User: The target is the type I restriction enzyme HindI endonuclease subunit-like C-terminal domain-containing protein.

Target sequence: MRPKRFTPLLSHDELAFYDAVAQNQSAVELQGEEVLAQIARELVGVMQRDTKTDWTVRDDVRAKLRSSIKRLLVKYRYPPDKQPEAIKLVIEQMEALAPHYAERARHAG

Starting nanobody: QLQLVESGGGLVQAGGSMRLSCAASRNIRWLRVGWHRQAPGKQRELVAKILLRVPTYADSVKGRFTISRDNTKNTVYLQMNSLKVEDTAVYYCAARDGTTSQDYWGQGTQVTVSS

Model: Nothing has been assayed, so all structures and effects on binding are predictions.

User: Numbering each chain sequentially, what does G98M in the binder's CDR3 do?

Model: The mutant is predicted to bind far more weakly. Gly98 has no steady target contact, and with methionine no reliable binding arrangement emerges. The loop may not accommodate a side chain in this setting.

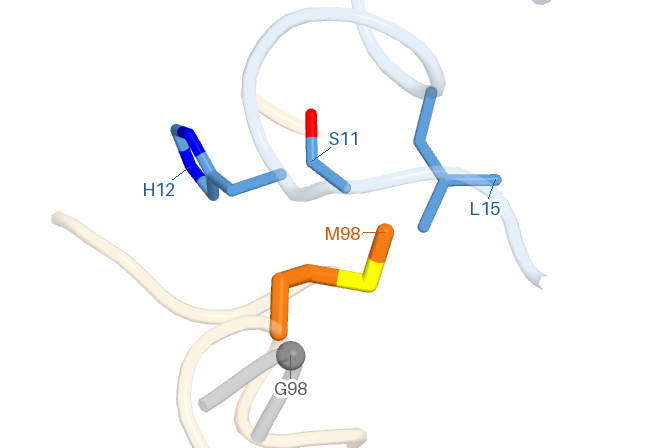
G98M on the starting pose, with the old residue gray, the new one orange, and target Ser11, His12 and Leu15 blue. Only one of the repeated predictions is pictured each time, with dashes for its possible hydrogen bonds; the discussion ignores those that don't recur across predictions.

User: What about R32K in CDR1?

Model: It underperforms badly in silico. Arg32 forms a salt bridge with target Asp19, whereas the lysine mutant cannot be placed with confidence. Positive charge alone seems insufficient.

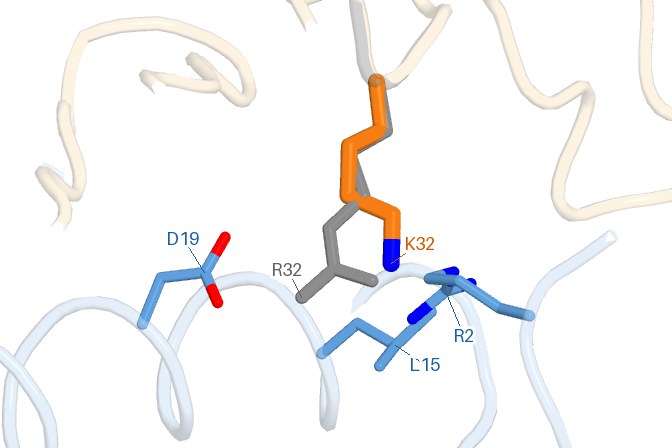
R32K on the starting pose, with target Arg2, Leu15 and Asp19.

User: And R32Y?

Model: This mutant is predicted to bind far more tightly and becomes the baseline. Tyr32 trades the salt bridge for packing against target Met1 and Leu15, while binder Arg96 gains contact with target Pro3. An aromatic ring probably suits these nonpolar neighbours better than a charged group.

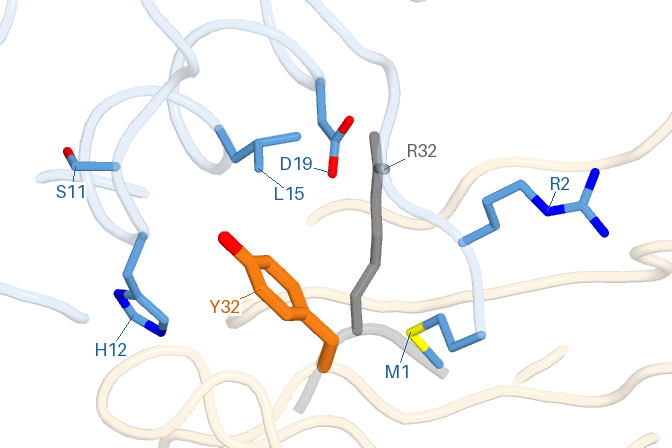
R32Y with target Met1, Leu15 and Asp19.

User: With Tyr32 in place, how does W30Y in CDR1 fare?

Model: Predicted binding is about the same, so Trp30 stays. Both residues rest against target His100 and make a backbone hydrogen bond to target His12, suggesting that either ring serves.

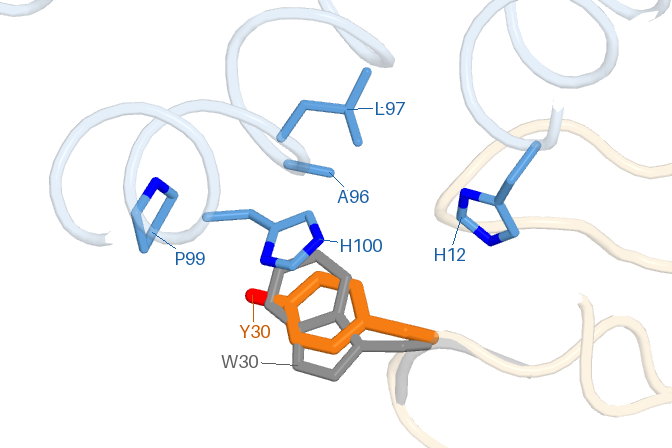
W30Y with target His12 and His100.

User: What happens with Y32F?

Model: It underperforms the baseline in silico. Phenylalanine still packs against target Met1 and Leu15, and binder Lys49 gains a salt bridge to target Asp19. These contacts don't explain the drop, though the comparison suggests that tyrosine's hydroxyl matters.

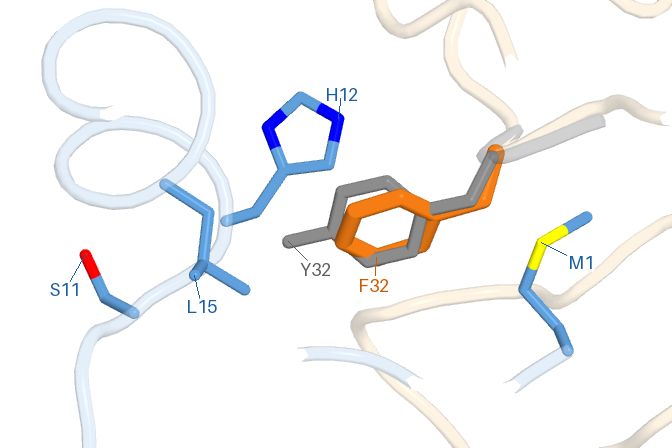
Y32F with target Met1 and Leu15.

User: And V54W in CDR2?

Model: Much weaker binding is predicted. Val54 nestles against target Asp19, Gln23, Leu89 and Gln93, but the mutant finds no convincing fit. Tryptophan is probably too bulky for this space.

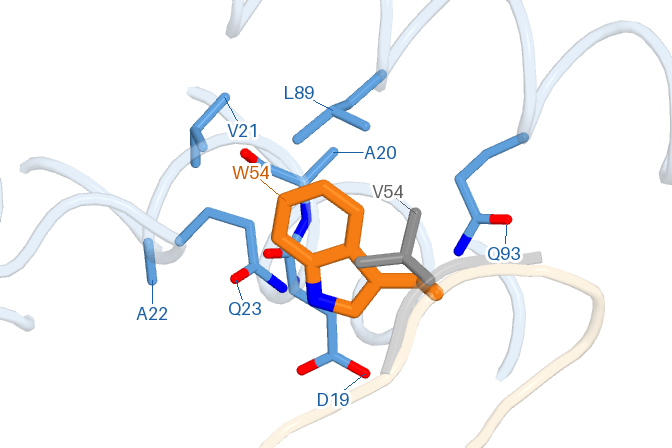
V54W on the baseline pose, with target Asp19, Gln23, Leu89 and Gln93.

User: How about L51I in the same loop?

Model: It is predicted to bind more weakly. Isoleucine keeps the packing against target His12, Leu15 and Ala16 and the backbone hydrogen bond to target Gln93, and binder Lys49 gains a salt bridge to target Asp19. The contacts reveal no cause, but branching nearer the backbone may fit less comfortably.

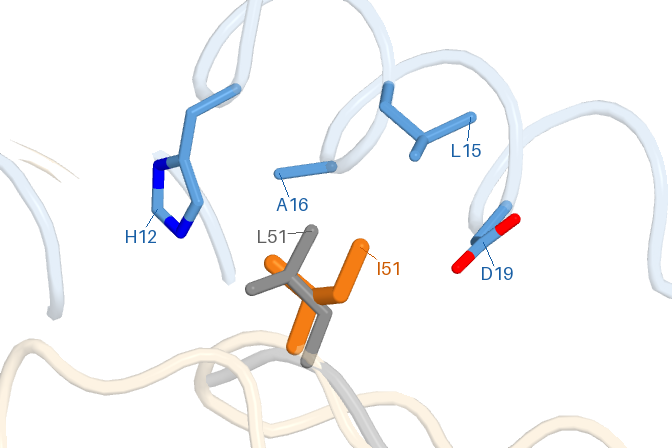
L51I with target His12, Leu15 and Ala16.

User: What does L52D do next door?

Model: In silico, it underperforms by a wide margin. Leu52 covers target Gln93, Ala96 and Leu97, and the aspartate mutant has no dependable placement. Burying a charge on that largely nonpolar helical patch is likely costly.

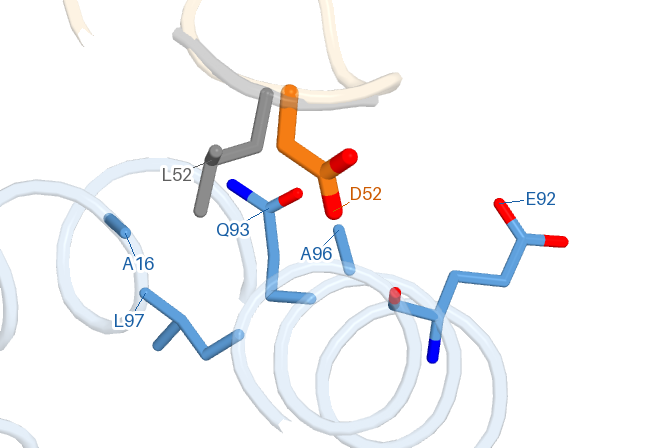
L52D on the baseline pose, with target Gln93, Ala96 and Leu97.

User: And the opposite charge, L52K?

Model: The mutant is predicted to bind far more weakly. The nanobody docks differently, with Lys52 against target Asp19 and Ala22, away from leucine's patch. That patch appears to welcome neither charge.

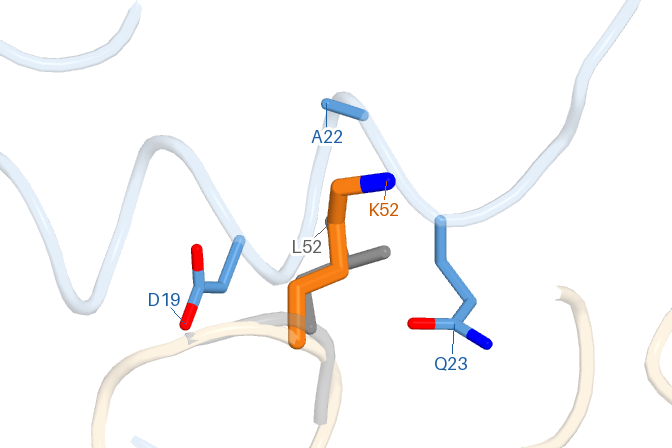
L52K with target Asp19 and Ala22, the baseline binder overlaid on the mutant pose.

User: What about the uncharged L52Q?

Model: It also underperforms heavily in silico. The binder shifts, and Gln52 touches target Asp19 and makes a backbone hydrogen bond to it. Leucine's contacts are gone, which suggests that neutrality cannot substitute for hydrophobic packing.

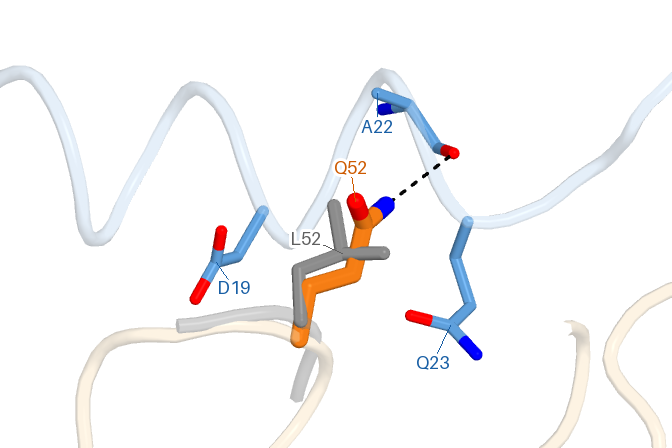
L52Q with target Asp19 and Ala22, the baseline binder overlaid on the mutant pose.

User: How does A95W in CDR3 fare?

Model: Predicted binding is far weaker. Ala95 only grazes target Met1, and tryptophan leaves the docking uncertain. The large ring may crowd the base of the loop.

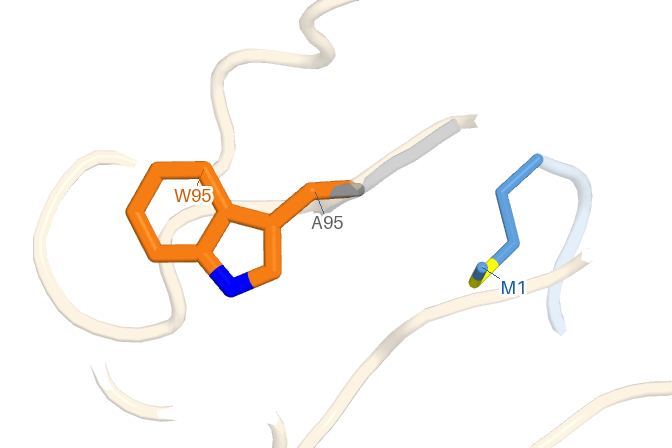
A95W on the baseline pose, with target Met1.

User: And R53T in CDR2?

Model: It underperforms in silico. Arg53 lies along target Glu92, Glu95 and Ala96, forming a salt bridge with Glu95. Threonine keeps the backbone hydrogen bond to target Gln93 and also bonds to it through side-chain atoms, but seems too short to replace that packing and lacks the charge. Binder Tyr32 and Arg96 also lose touch with target Met1 and Pro3, respectively.

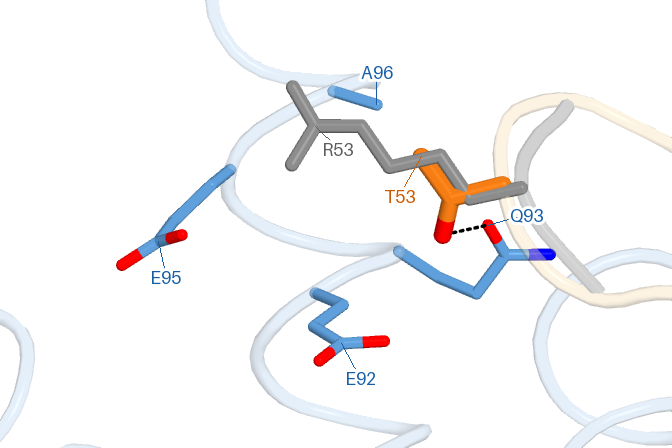
R53T with target Glu92, Gln93, Glu95 and Ala96.

User: What does Y32W do?

Model: This mutant is predicted to bind much more weakly. Trp32 meets target Pro3 instead of Met1 and Leu15, so the larger ring apparently cannot settle where tyrosine does.

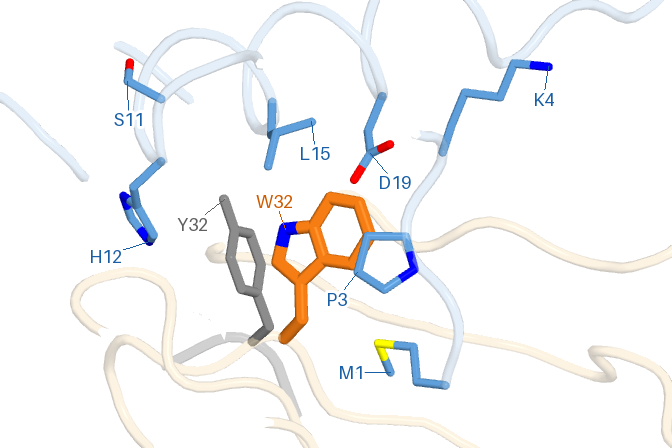
Y32W with target Met1, Pro3 and Leu15.

User: How about R53N?

Model: It underperforms severely in silico, with no trustworthy bound arrangement. Asparagine lacks the reach and charge that arginine brings to target Glu95, which may account for the loss. Why it fares worse than threonine is unclear.

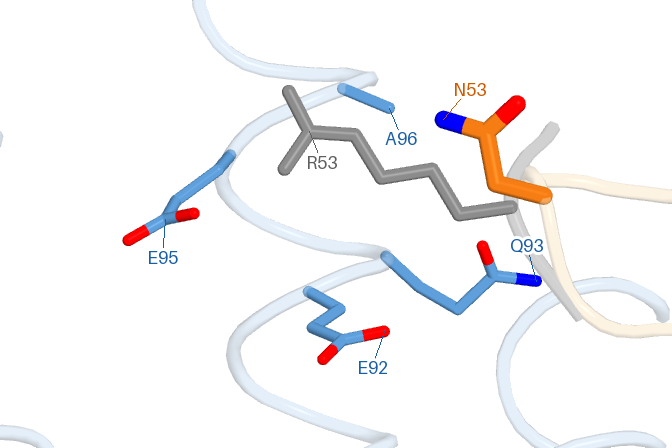
R53N on the baseline pose, with target Glu92, Gln93 and Glu95.

User: What does G98M do on the current baseline?

Model: Here it is predicted to bind more tightly, and the baseline now carries both Tyr32 and Met98. Where glycine has no lasting contact, methionine packs against target His12 and Leu15, and binder Leu52 also reaches that histidine. The same change is strongly unfavorable alongside Arg32, so Tyr32 may set up a fit in which both side chains share target Leu15.

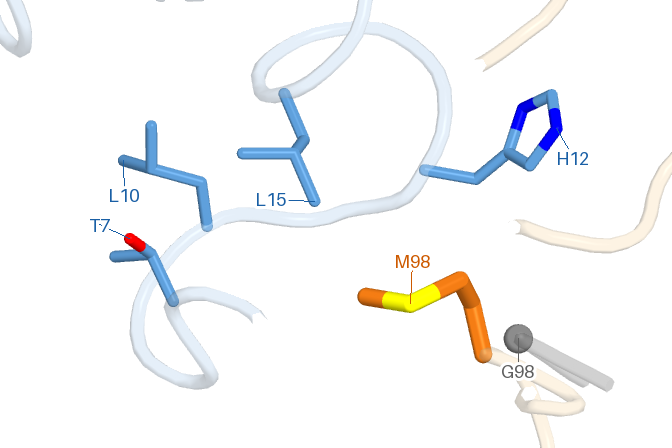
G98M with target Leu10, His12 and Leu15.

User: From there, what about L51D?

Model: Far weaker binding is predicted. Leu51 sits against target His12, Leu15 and Ala16, while the aspartate mutant has no well-defined position. A carboxylate probably pays too much to shed its water on this surface.

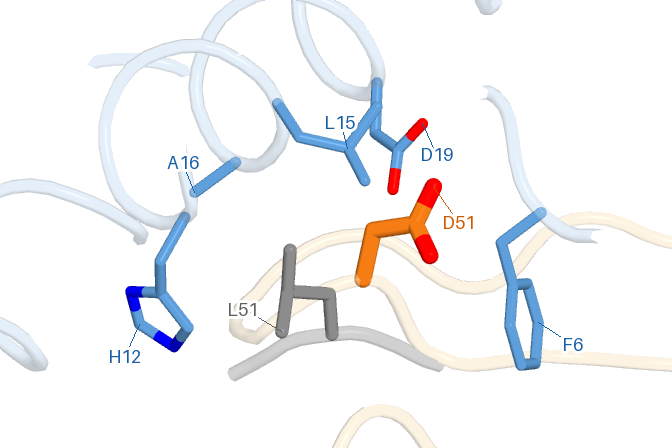
L51D on the baseline pose, with target His12, Leu15 and Ala16.

User: And R96P in CDR3?

Model: The mutant underperforms in silico. Arg96 has no stable target contact in this baseline, whereas proline touches target Met1 and Pro3. Binder Tyr32 also reaches Pro3, and binder Ser101 gains a backbone hydrogen bond to target Arg2. However, binder Met98 leaves target His12 and Leu15, suggesting that proline reshapes the loop at the expense of more valuable packing.

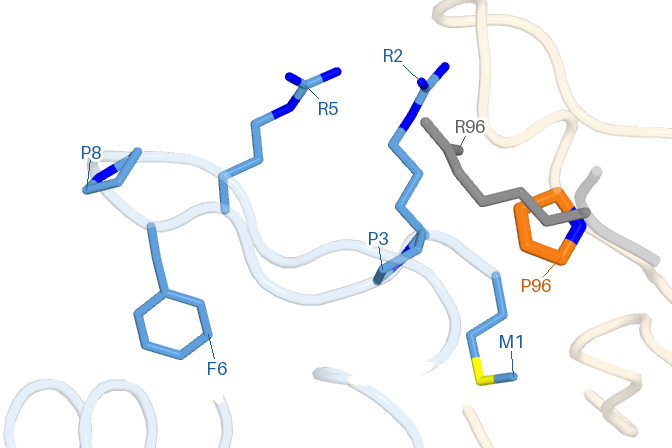
R96P with target Met1, Arg2 and Pro3.

User: How does L52T fare?

Model: It is predicted to bind far more weakly. Leu52 now spans target His12, Gln93, Ala96 and Leu97, and with threonine the complex is uncertain. The shorter, more polar side chain probably cannot cover that surface.

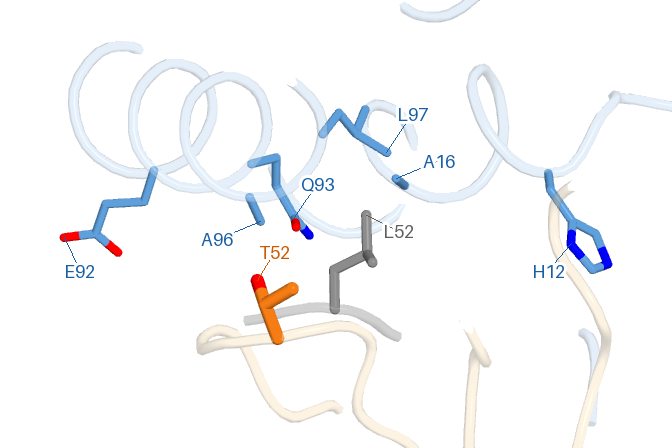
L52T with target His12, Gln93, Ala96 and Leu97.

User: And L52S?

Model: It underperforms greatly in silico and yields no reliable docking. Serine offers even less nonpolar surface to target Ala96 and Leu97, consistent with a need for hydrophobic bulk here.

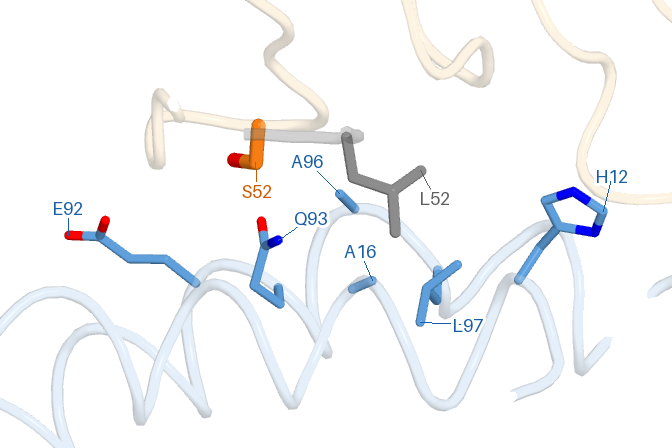
L52S with target His12, Gln93, Ala96 and Leu97.

User: Which design ranks highest overall?

Model: The one combining R32Y and G98M, which is predicted to bind far more tightly than the start. In its confidently modelled interface, both new side chains pack against target Leu15, and Tyr32 hydrogen-bonds to target Asp19.

Its sequence: QLQLVESGGGLVQAGGSMRLSCAASRNIRWLYVGWHRQAPGKQRELVAKILLRVPTYADSVKGRFTISRDNTKNTVYLQMNSLKVEDTAVYYCAARDMTTSQDYWGQGTQVTVSS

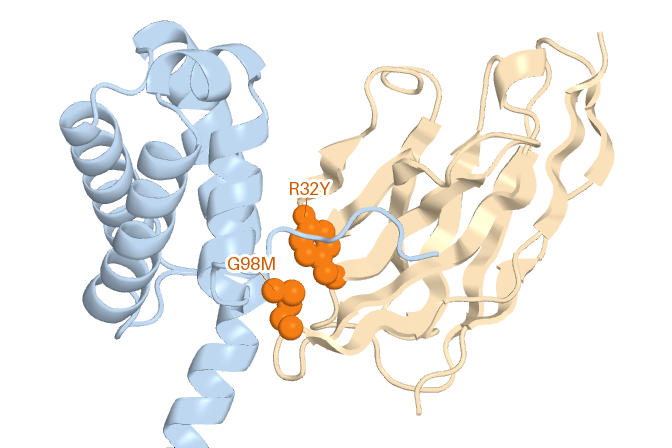
The whole complex, with the target pale blue, the binder pale orange, and the R32Y and G98M side chains as orange spheres.

User: What does this target want from a binder?

Model: The predictions favor closely fitted nonpolar side chains on its helices, supported by polar contacts. CDR2 carries much of the interface: Leu51 on target Leu15 and Ala16, Leu52 on target Ala96 and Leu97, a compact Val54 beside target Leu89, and a long, positive Arg53 pairing with target Glu92 and Glu95. Backbone hydrogen bonds tie this loop to target Gln93 and Gln23.

Elsewhere in the binder, they favor tryptophan or tyrosine at 30, tyrosine's ring and hydroxyl at 32, and methionine at 98 once Tyr32 is present. They disfavor aspartate or isoleucine at 51, charged or polar residues at 52, short neutral ones at 53, tryptophan at 32, 54 or 95, and proline at 96, whose added contacts come with the loss of Met98's packing.